# A nanobody against the helices and loops of a probable aldolase

A phenylalanine, set in a loop just beyond a helix, marked this site on the probable dihydroneopterin aldolase of Chlamydia muridarum. Aliphatic side chains and a polar helical surface accompanied it. All structures and binding effects described here were computed rather than measured, and may be mistaken.

Target sequence: MYRLDVTNFRVWVSIGVSEQERYHKQPILVSVSLVFREEPKVCSTDEISDGICYAALVSLIEQTAANHPCALLERLAKVLLEKLEESLAQFVCKIDLRVSKERPPIPNLLSPVSFSISKEVP

Starting nanobody: QWQLVESGGGLVQAGGSLRLSCTASGFTFSEYSMGWYRQTAGNEREWVAFIIPGGITNYADSVKGRFTISRDNAKNTVYLQMNSLKPEDTAVYYCAAALTVVGLSNPRYYKYWGQGTPVTVSS

Folding the sequences together gives this model.
Amino acid sequence: MYRLDVTNFRVWVSIGVSEQERYHKQPILVSVSLVFREEPKVCSTDEISDGICYAALVSLIEQTAANHPCALLERLAKVLLEKLEESLAQFVCKIDLRVSKERPPIPNLLSPVSFSISKEVP
Amino acid sequence: QWQLVESGGGLVQAGGSLRLSCTASGFTFSEYSMGWYRQTAGNEREWVAFIIPGGITNYADSVKGRFTISRDNAKNTVYLQMNSLKPEDTAVYYCAAALTVVGLSNPRYYKYWGQGTPVTVSS
């Protein structure tokens, strides 16, 4: 079983139910776990072109979030998951995605609020 | 319906310059990686360069230092500036688009292709 994790990279998005919360972009942490269908070629070749371009992965997530403004964290997570599946379906059999709102506007809530999706890719 | 339209090809003397353009429609350009490929008669398409959505670029060794790929997401356009042209650069040049984040120098992973613009470099 071969897995790649990209953990807690920051994306600046306009998100929230209220206009005040959406007025300024806020940081959302995105974590992605990919389970490959087979051993990635890069494991044997050590060639950068045989692996995932992490900059391209992060850029796809950033552009997708910018192009699909959302009120809810759960909606953002679903939009991102669908785009990742479209990009990676022939390479991965499972995608785990977590999105976290670092600073929810809730008094006395000291920790981020997170939503996670796990999808088996047929 | 998606479309990729190349322009800017032509005849140029060795040592000269050309700037190719490729304008996209029918898909969300800013989410796609864009590539340039070239092909001579009887040969497979050769990768020239790619640029990811965030603007990071990569080049085939044969063109490094002479060619520059760039993009303008507001105009849905990718460019190839070709300087110090050689007769060996003579080919039909294609732009291509991929949503994948794997194998960006491999033409099999590019979903959308232009019809090509011919470039001839004379001695």

Residues were numbered sequentially along each chain, without an antibody scheme. Each design was compared with the baseline, the best design up to that point.

## The helical surface and the adjoining CDR3 loop

The variant combining Ser30 to His and Glu31 to Gln, modelled with the target, was seemingly a far weaker binder. In the starting CDR1, Ser30 hydrogen-bonded to target Gln63 and Asn67. Glu31 lay against target Gln63 and Thr64, hydrogen-bonded to Asn67 and formed a salt bridge with Lys83. The variant had no reliable placement, and the loss of charge could not be separated from the added histidine ring.

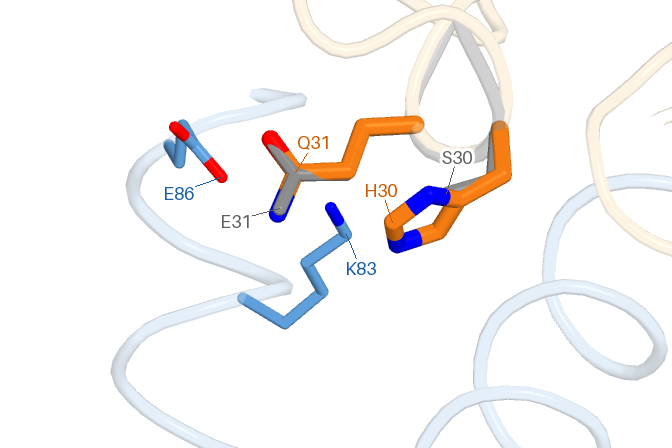
Ser30 to His and Glu31 to Gln, with the old binder laid onto the new pose, old side chains gray, new ones orange, and target Lys83 and Glu86 blue. These views use one predicted model apiece and draw its polar contacts as dashes; the description keeps to bonds found in a majority of the models.

Introducing Thr100 to Leu into CDR3 decreased the predicted affinity. Threonine had only grazed target Ser87 and Phe91, and leucine did no more with Ala56 and Ser87. Contacts appeared elsewhere, but binder Leu99 lost its packing against target Lys83, suggesting that the larger side chain shifted the loop.

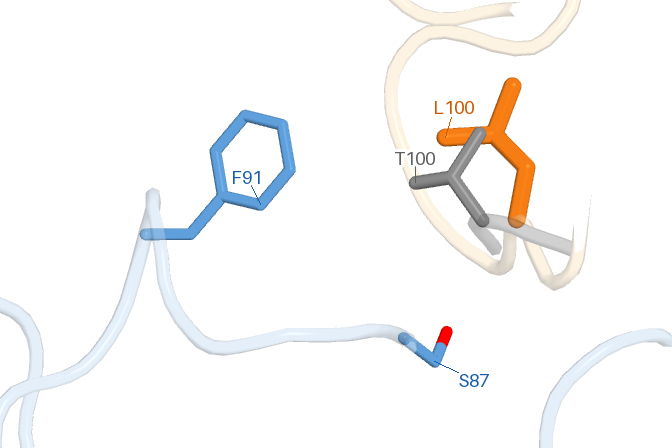
Thr100 to Leu beside target Ser87 and Phe91.

With Glu31 to Gln and Leu104 to Phe, the predicted interface was likely far worse than the baseline's. Binder Leu104 had merely brushed target Cys53 and Ala56, and the new complex could not be modelled with confidence. Glutamine cannot form glutamate's salt bridge, a plausible cause, although the phenylalanine may have contributed.

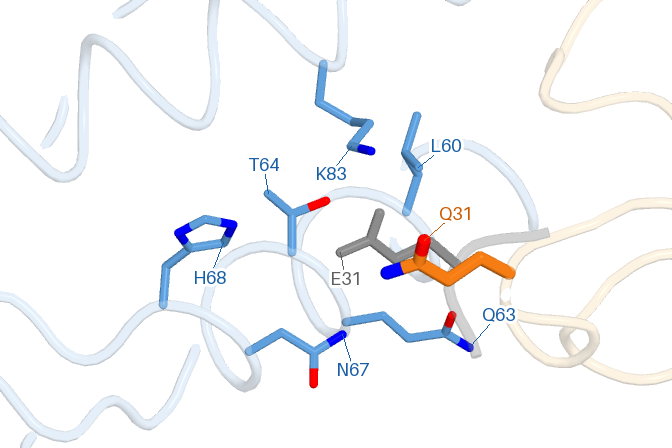
Glu31 to Gln near target Gln63, Asn67 and Lys83.

The Tyr32 to His variant appeared in the model to bind far more weakly. Tyrosine had made only glancing contact with target Glu86, yet histidine left the nanobody without a dependable orientation. The contacts did not explain so large a loss.

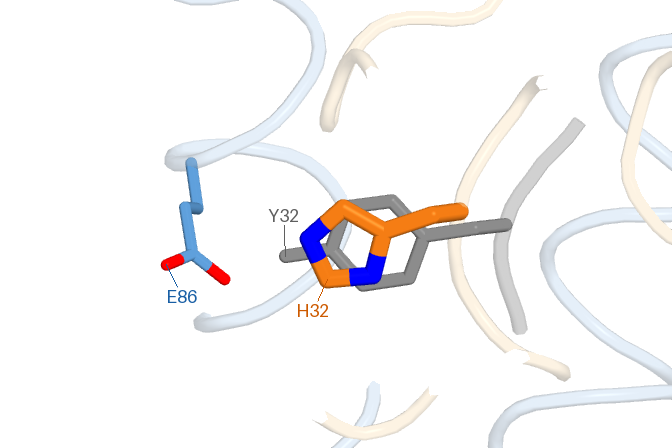
Tyr32 to His beside target Glu86.

Introducing Glu31 to Ser with Gly54 to His sharply lowered the expected affinity. In CDR2, the Gly54 backbone had hydrogen-bonded to target Ser59, and no convincing complex remained after the replacements. Serine lacked glutamate's reach and charge, while histidine may have strained a turn suited to glycine.

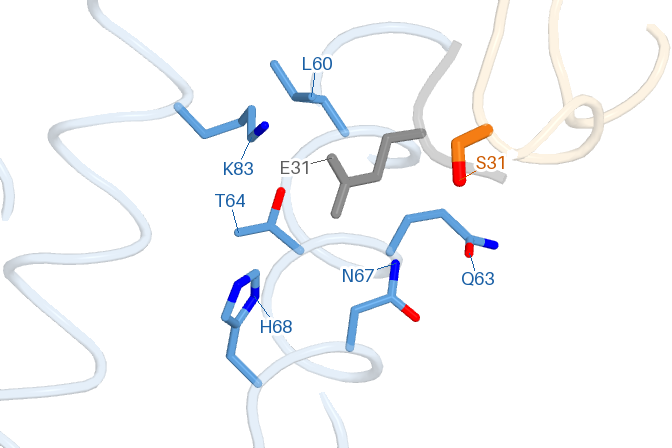
Glu31 to Ser near target Gln63, Asn67 and Lys83.

For Glu31 to Tyr with Thr100 to Met, the computed interface was probably much poorer than the baseline's. A neutral ring replaced the acidic partner of target Lys83, and a longer chain entered CDR3. The binding geometry was too uncertain to apportion the loss, and the starting nanobody remained the baseline.

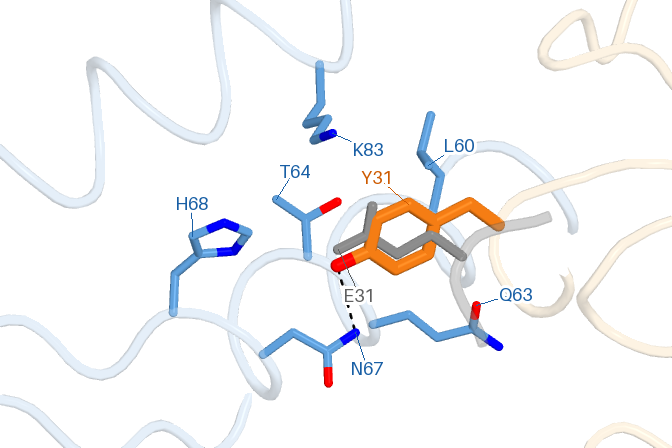
Glu31 to Tyr near target Gln63, Asn67 and Lys83.

## The CDR3 tip and the loops around target Phe91

The variant carrying Val102 to Ile and Gly103 to Tyr was, as modelled, a slightly stronger binder. Isoleucine kept valine's packing against target Ile52 and Phe91 and also reached Gly51. Where glycine had skimmed target Ser49 and Gly51, tyrosine rested against Lys41, Asp50 and Phe91 and hydrogen-bonded to the Lys41 backbone. The pair seemed to cover these loops more fully, and both replacements were carried forward.

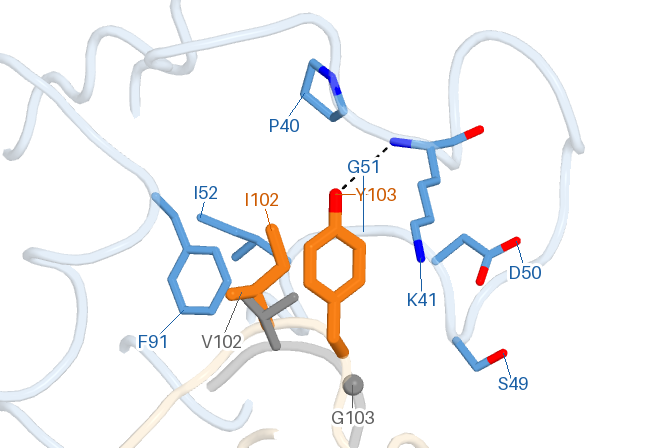
Val102 to Ile and Gly103 to Tyr among target Lys41, Asp50, Gly51, Ile52 and Phe91.

Returning Ile102 to Val, with Tyr103 retained, reduced the predicted affinity. Valine met the same target residues, but neighbouring binder Val101 lost its backbone hydrogen bond with target Cys53 and its packing against Leu57. New contacts elsewhere did not compensate. Isoleucine's extra carbon apparently helped seat the loop, and Ile102 stayed.

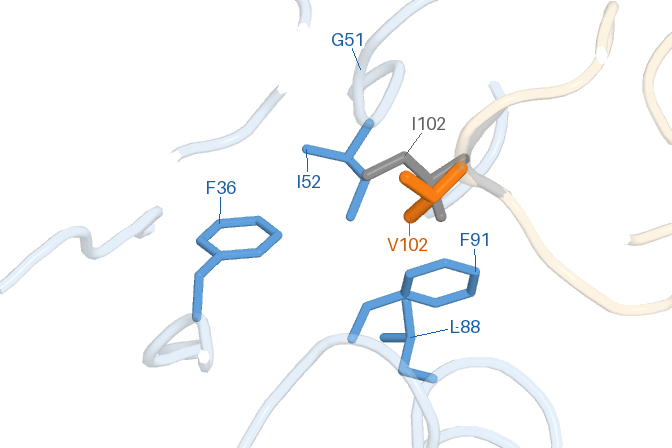
Ile102 to Val among target Gly51, Ile52, Leu88 and Phe91.

## CDR1 and CDR2 along the target helices

With Glu31 to Trp alone, the modelled interface was likely far worse than the baseline's. Tryptophan spread across target Gln63, Thr64, Asn67, His68 and Lys83 and hydrogen-bonded to the Gln63 backbone. However, the salt bridge and the bond to Asn67 disappeared, as did some packing by binder Leu99 and the bond from binder Tyr103 to target Lys41. Broader coverage seemed a poor substitute for matched charge and hydrogen bonding.

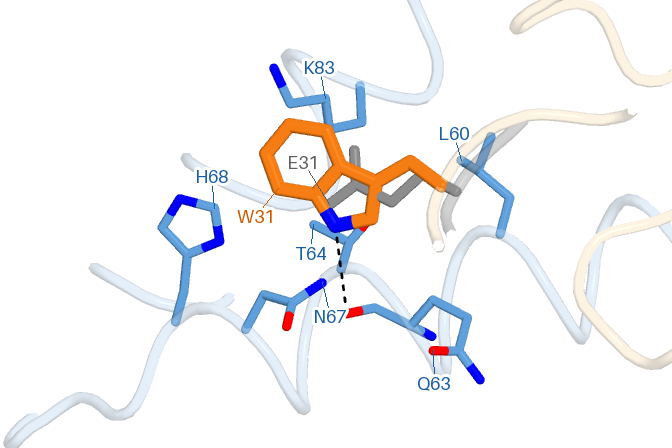
Glu31 to Trp near target Gln63, Thr64, Asn67, His68 and Lys83.

The Ser30 to Leu variant, modelled in the complex, looked a much weaker binder. Leucine could not reproduce serine's hydrogen bonds to target Gln63 and Asn67, and scarcely met Gln63. Binder Gly54 also lost its bond to target Ser59. The target's amides apparently called for a polar partner.

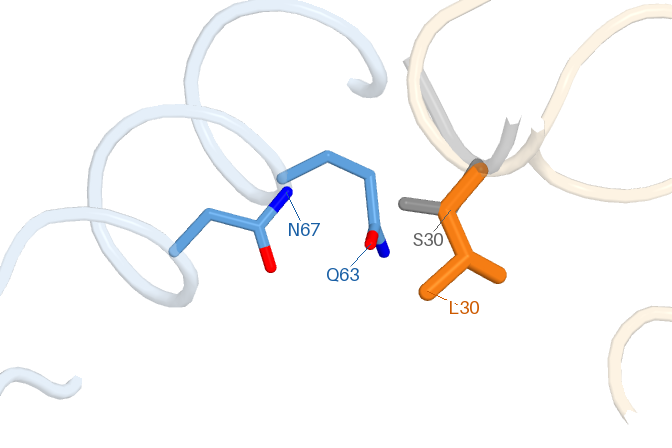
Ser30 to Leu beside target Gln63 and Asn67.

Introducing Ser33 to Asn and Ile56 to Ser increased the computed affinity, and both joined the baseline. Binder position 33 went from no steady contact to a light touch on target Ala56, while binder position 56 remained marginal to target Ala55. Farther away, binder Thr100 gained a hydrogen bond to the target Ser87 backbone, and Ile102 reached target Leu88. The benefit was perhaps indirect and could not be assigned to either replacement alone.

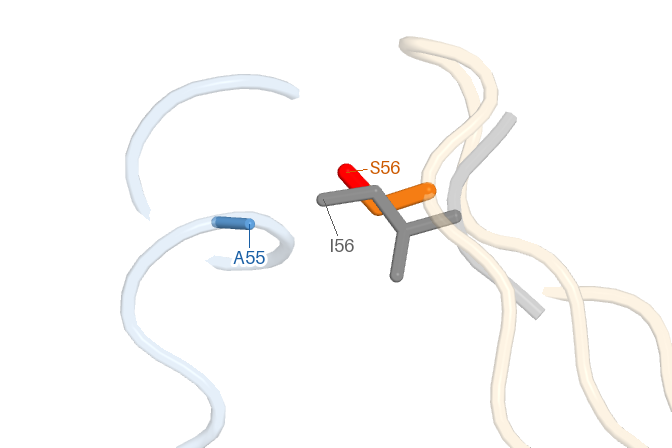
Ile56 to Ser beside target Ala55.

## The hydrophobic centre and its polar rim

For Leu99 to Phe with Tyr109 to Ile, the predicted interface was probably worse than the baseline's. Phenylalanine kept leucine's contacts with target Glu86 and Ser87 but exchanged Lys83 for Leu60. Isoleucine retained tyrosine's contact with target Phe91 but lost Gln90. Despite gains elsewhere, the side chain of binder Ser30 lost its hydrogen bonds, suggesting that repacking CDR3 displaced CDR1.

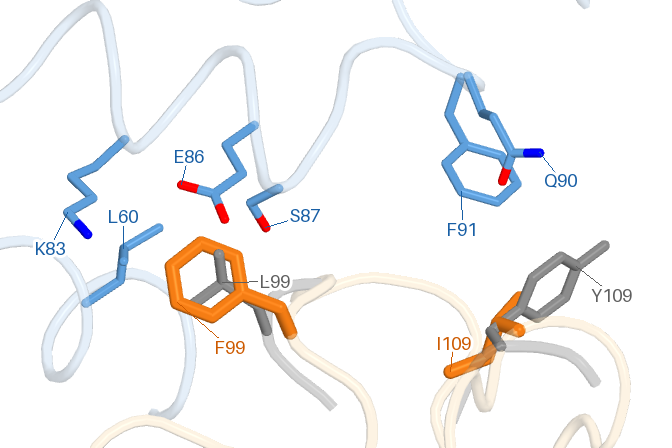
Leu99 to Phe and Tyr109 to Ile among target Leu60, Lys83, Glu86, Ser87, Gln90 and Phe91.

The variant with Glu31 to Ile and Ser105 to Thr was predicted to bind more weakly. Isoleucine lay against target Leu60, Gln63 and Lys83 without glutamate's polar bonds. Threonine touched target Ser49, where serine had formed a hydrogen bond. Both replacements traded polar pairing for simple packing, so either could have been responsible.

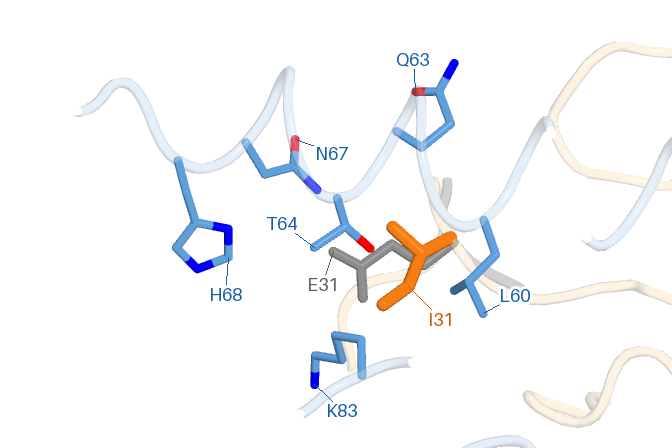
Glu31 to Ile near target Leu60, Gln63, Asn67 and Lys83.

Introducing Thr100 to Met and Val101 to Ser greatly decreased the expected affinity. Valine had nestled among target Ala56, Leu57, Leu60 and Leu88, its backbone bonded to that of Cys53. No trustworthy arrangement emerged for the variant. Serine was presumably too small and polar for that hollow, and methionine lacked the hydroxyl that threonine offered the target Ser87 backbone.

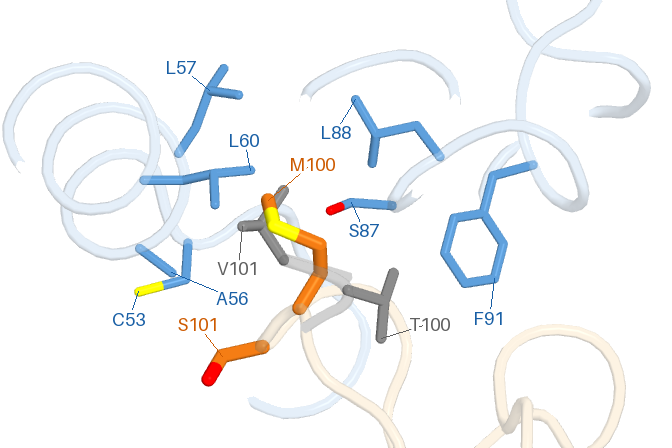
Thr100 to Met and Val101 to Ser among target Cys53, Ala56, Leu57, Leu60, Ser87 and Leu88.

With Glu31 to Trp and Val101 to Leu, the computed interface was likely far inferior to the baseline's. The nanobody found no well-defined position. Leucine may have crowded valine's hollow, but tryptophan had already been very costly alone, so leucine's own effect remained unresolved.

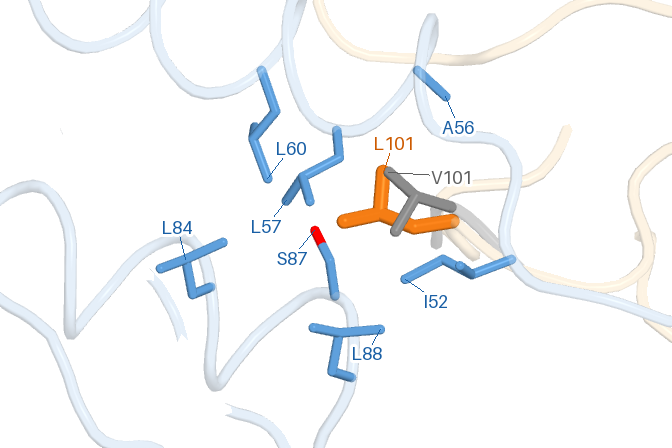
Val101 to Leu among target Ala56, Leu57, Leu60 and Leu88.

The Ser30 to Asn variant, modelled with the target, was seemingly a slightly stronger binder and was kept. Asparagine hydrogen-bonded to target Gln63 and Asn67, as serine had. Its amide may have met them with better geometry, although the unchanged partners did not explain the small gain.

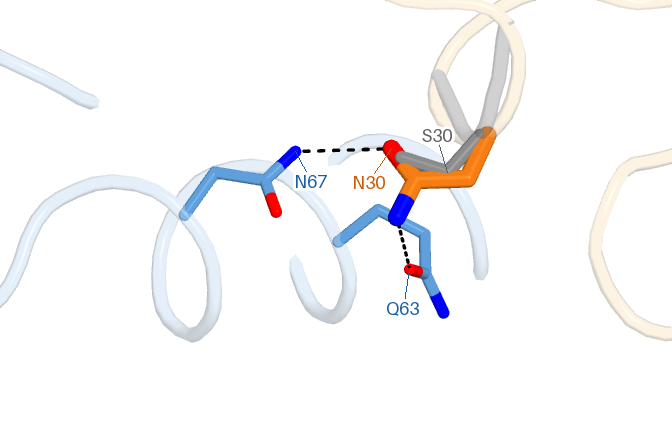
Ser30 to Asn beside target Gln63 and Asn67.

## The interface as a whole

The best design combined Ser30 to Asn, Ser33 to Asn, Ile56 to Ser, Val102 to Ile and Gly103 to Tyr. It was predicted to bind far better than the starting nanobody, with a confidently modelled interface.

Final nanobody: QWQLVESGGGLVQAGGSLRLSCTASGFTFNEYNMGWYRQTAGNEREWVAFIIPGGSTNYADSVKGRFTISRDNAKNTVYLQMNSLKPEDTAVYYCAAALTVIYLSNPRYYKYWGQGTPVTVSS

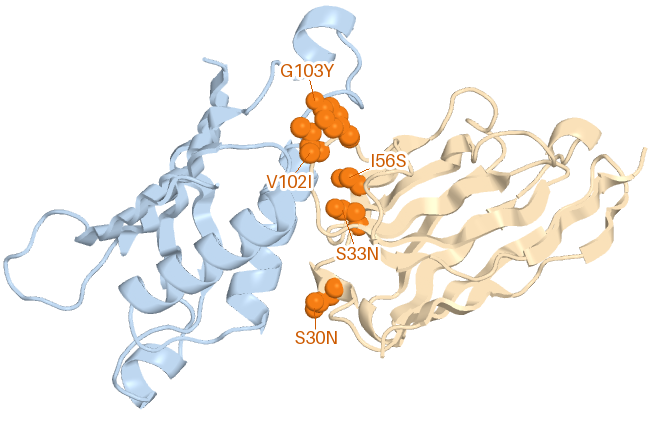
The whole final complex, with the target pale blue, the binder pale orange and side chains differing from the start as orange spheres.

At the polar rim, the predictions favored a compact hydrogen-bonding side chain at binder position 30, facing target Gln63 and Asn67, and glutamate at 31, facing target Lys83. In CDR3 they favored retaining Leu99 and Thr100 along target Ser87 and Val101 among the target's leucines, although positions 99 and 101 were changed only alongside others. Near target Phe91 they preferred isoleucine to valine at binder position 102, accompanied by Tyr103. The binder's CDR2 contacts through Ile52, Pro53 and Gly54 persisted, and its Asn33 and Ser56 were favored as a pair.

The predictions weighed against leucine at binder positions 30 and 100, histidine at 32, and every design that gave up Glu31. Added bulk was favored at the CDR3 tip, but not where it cost the polar bonds of CDR1.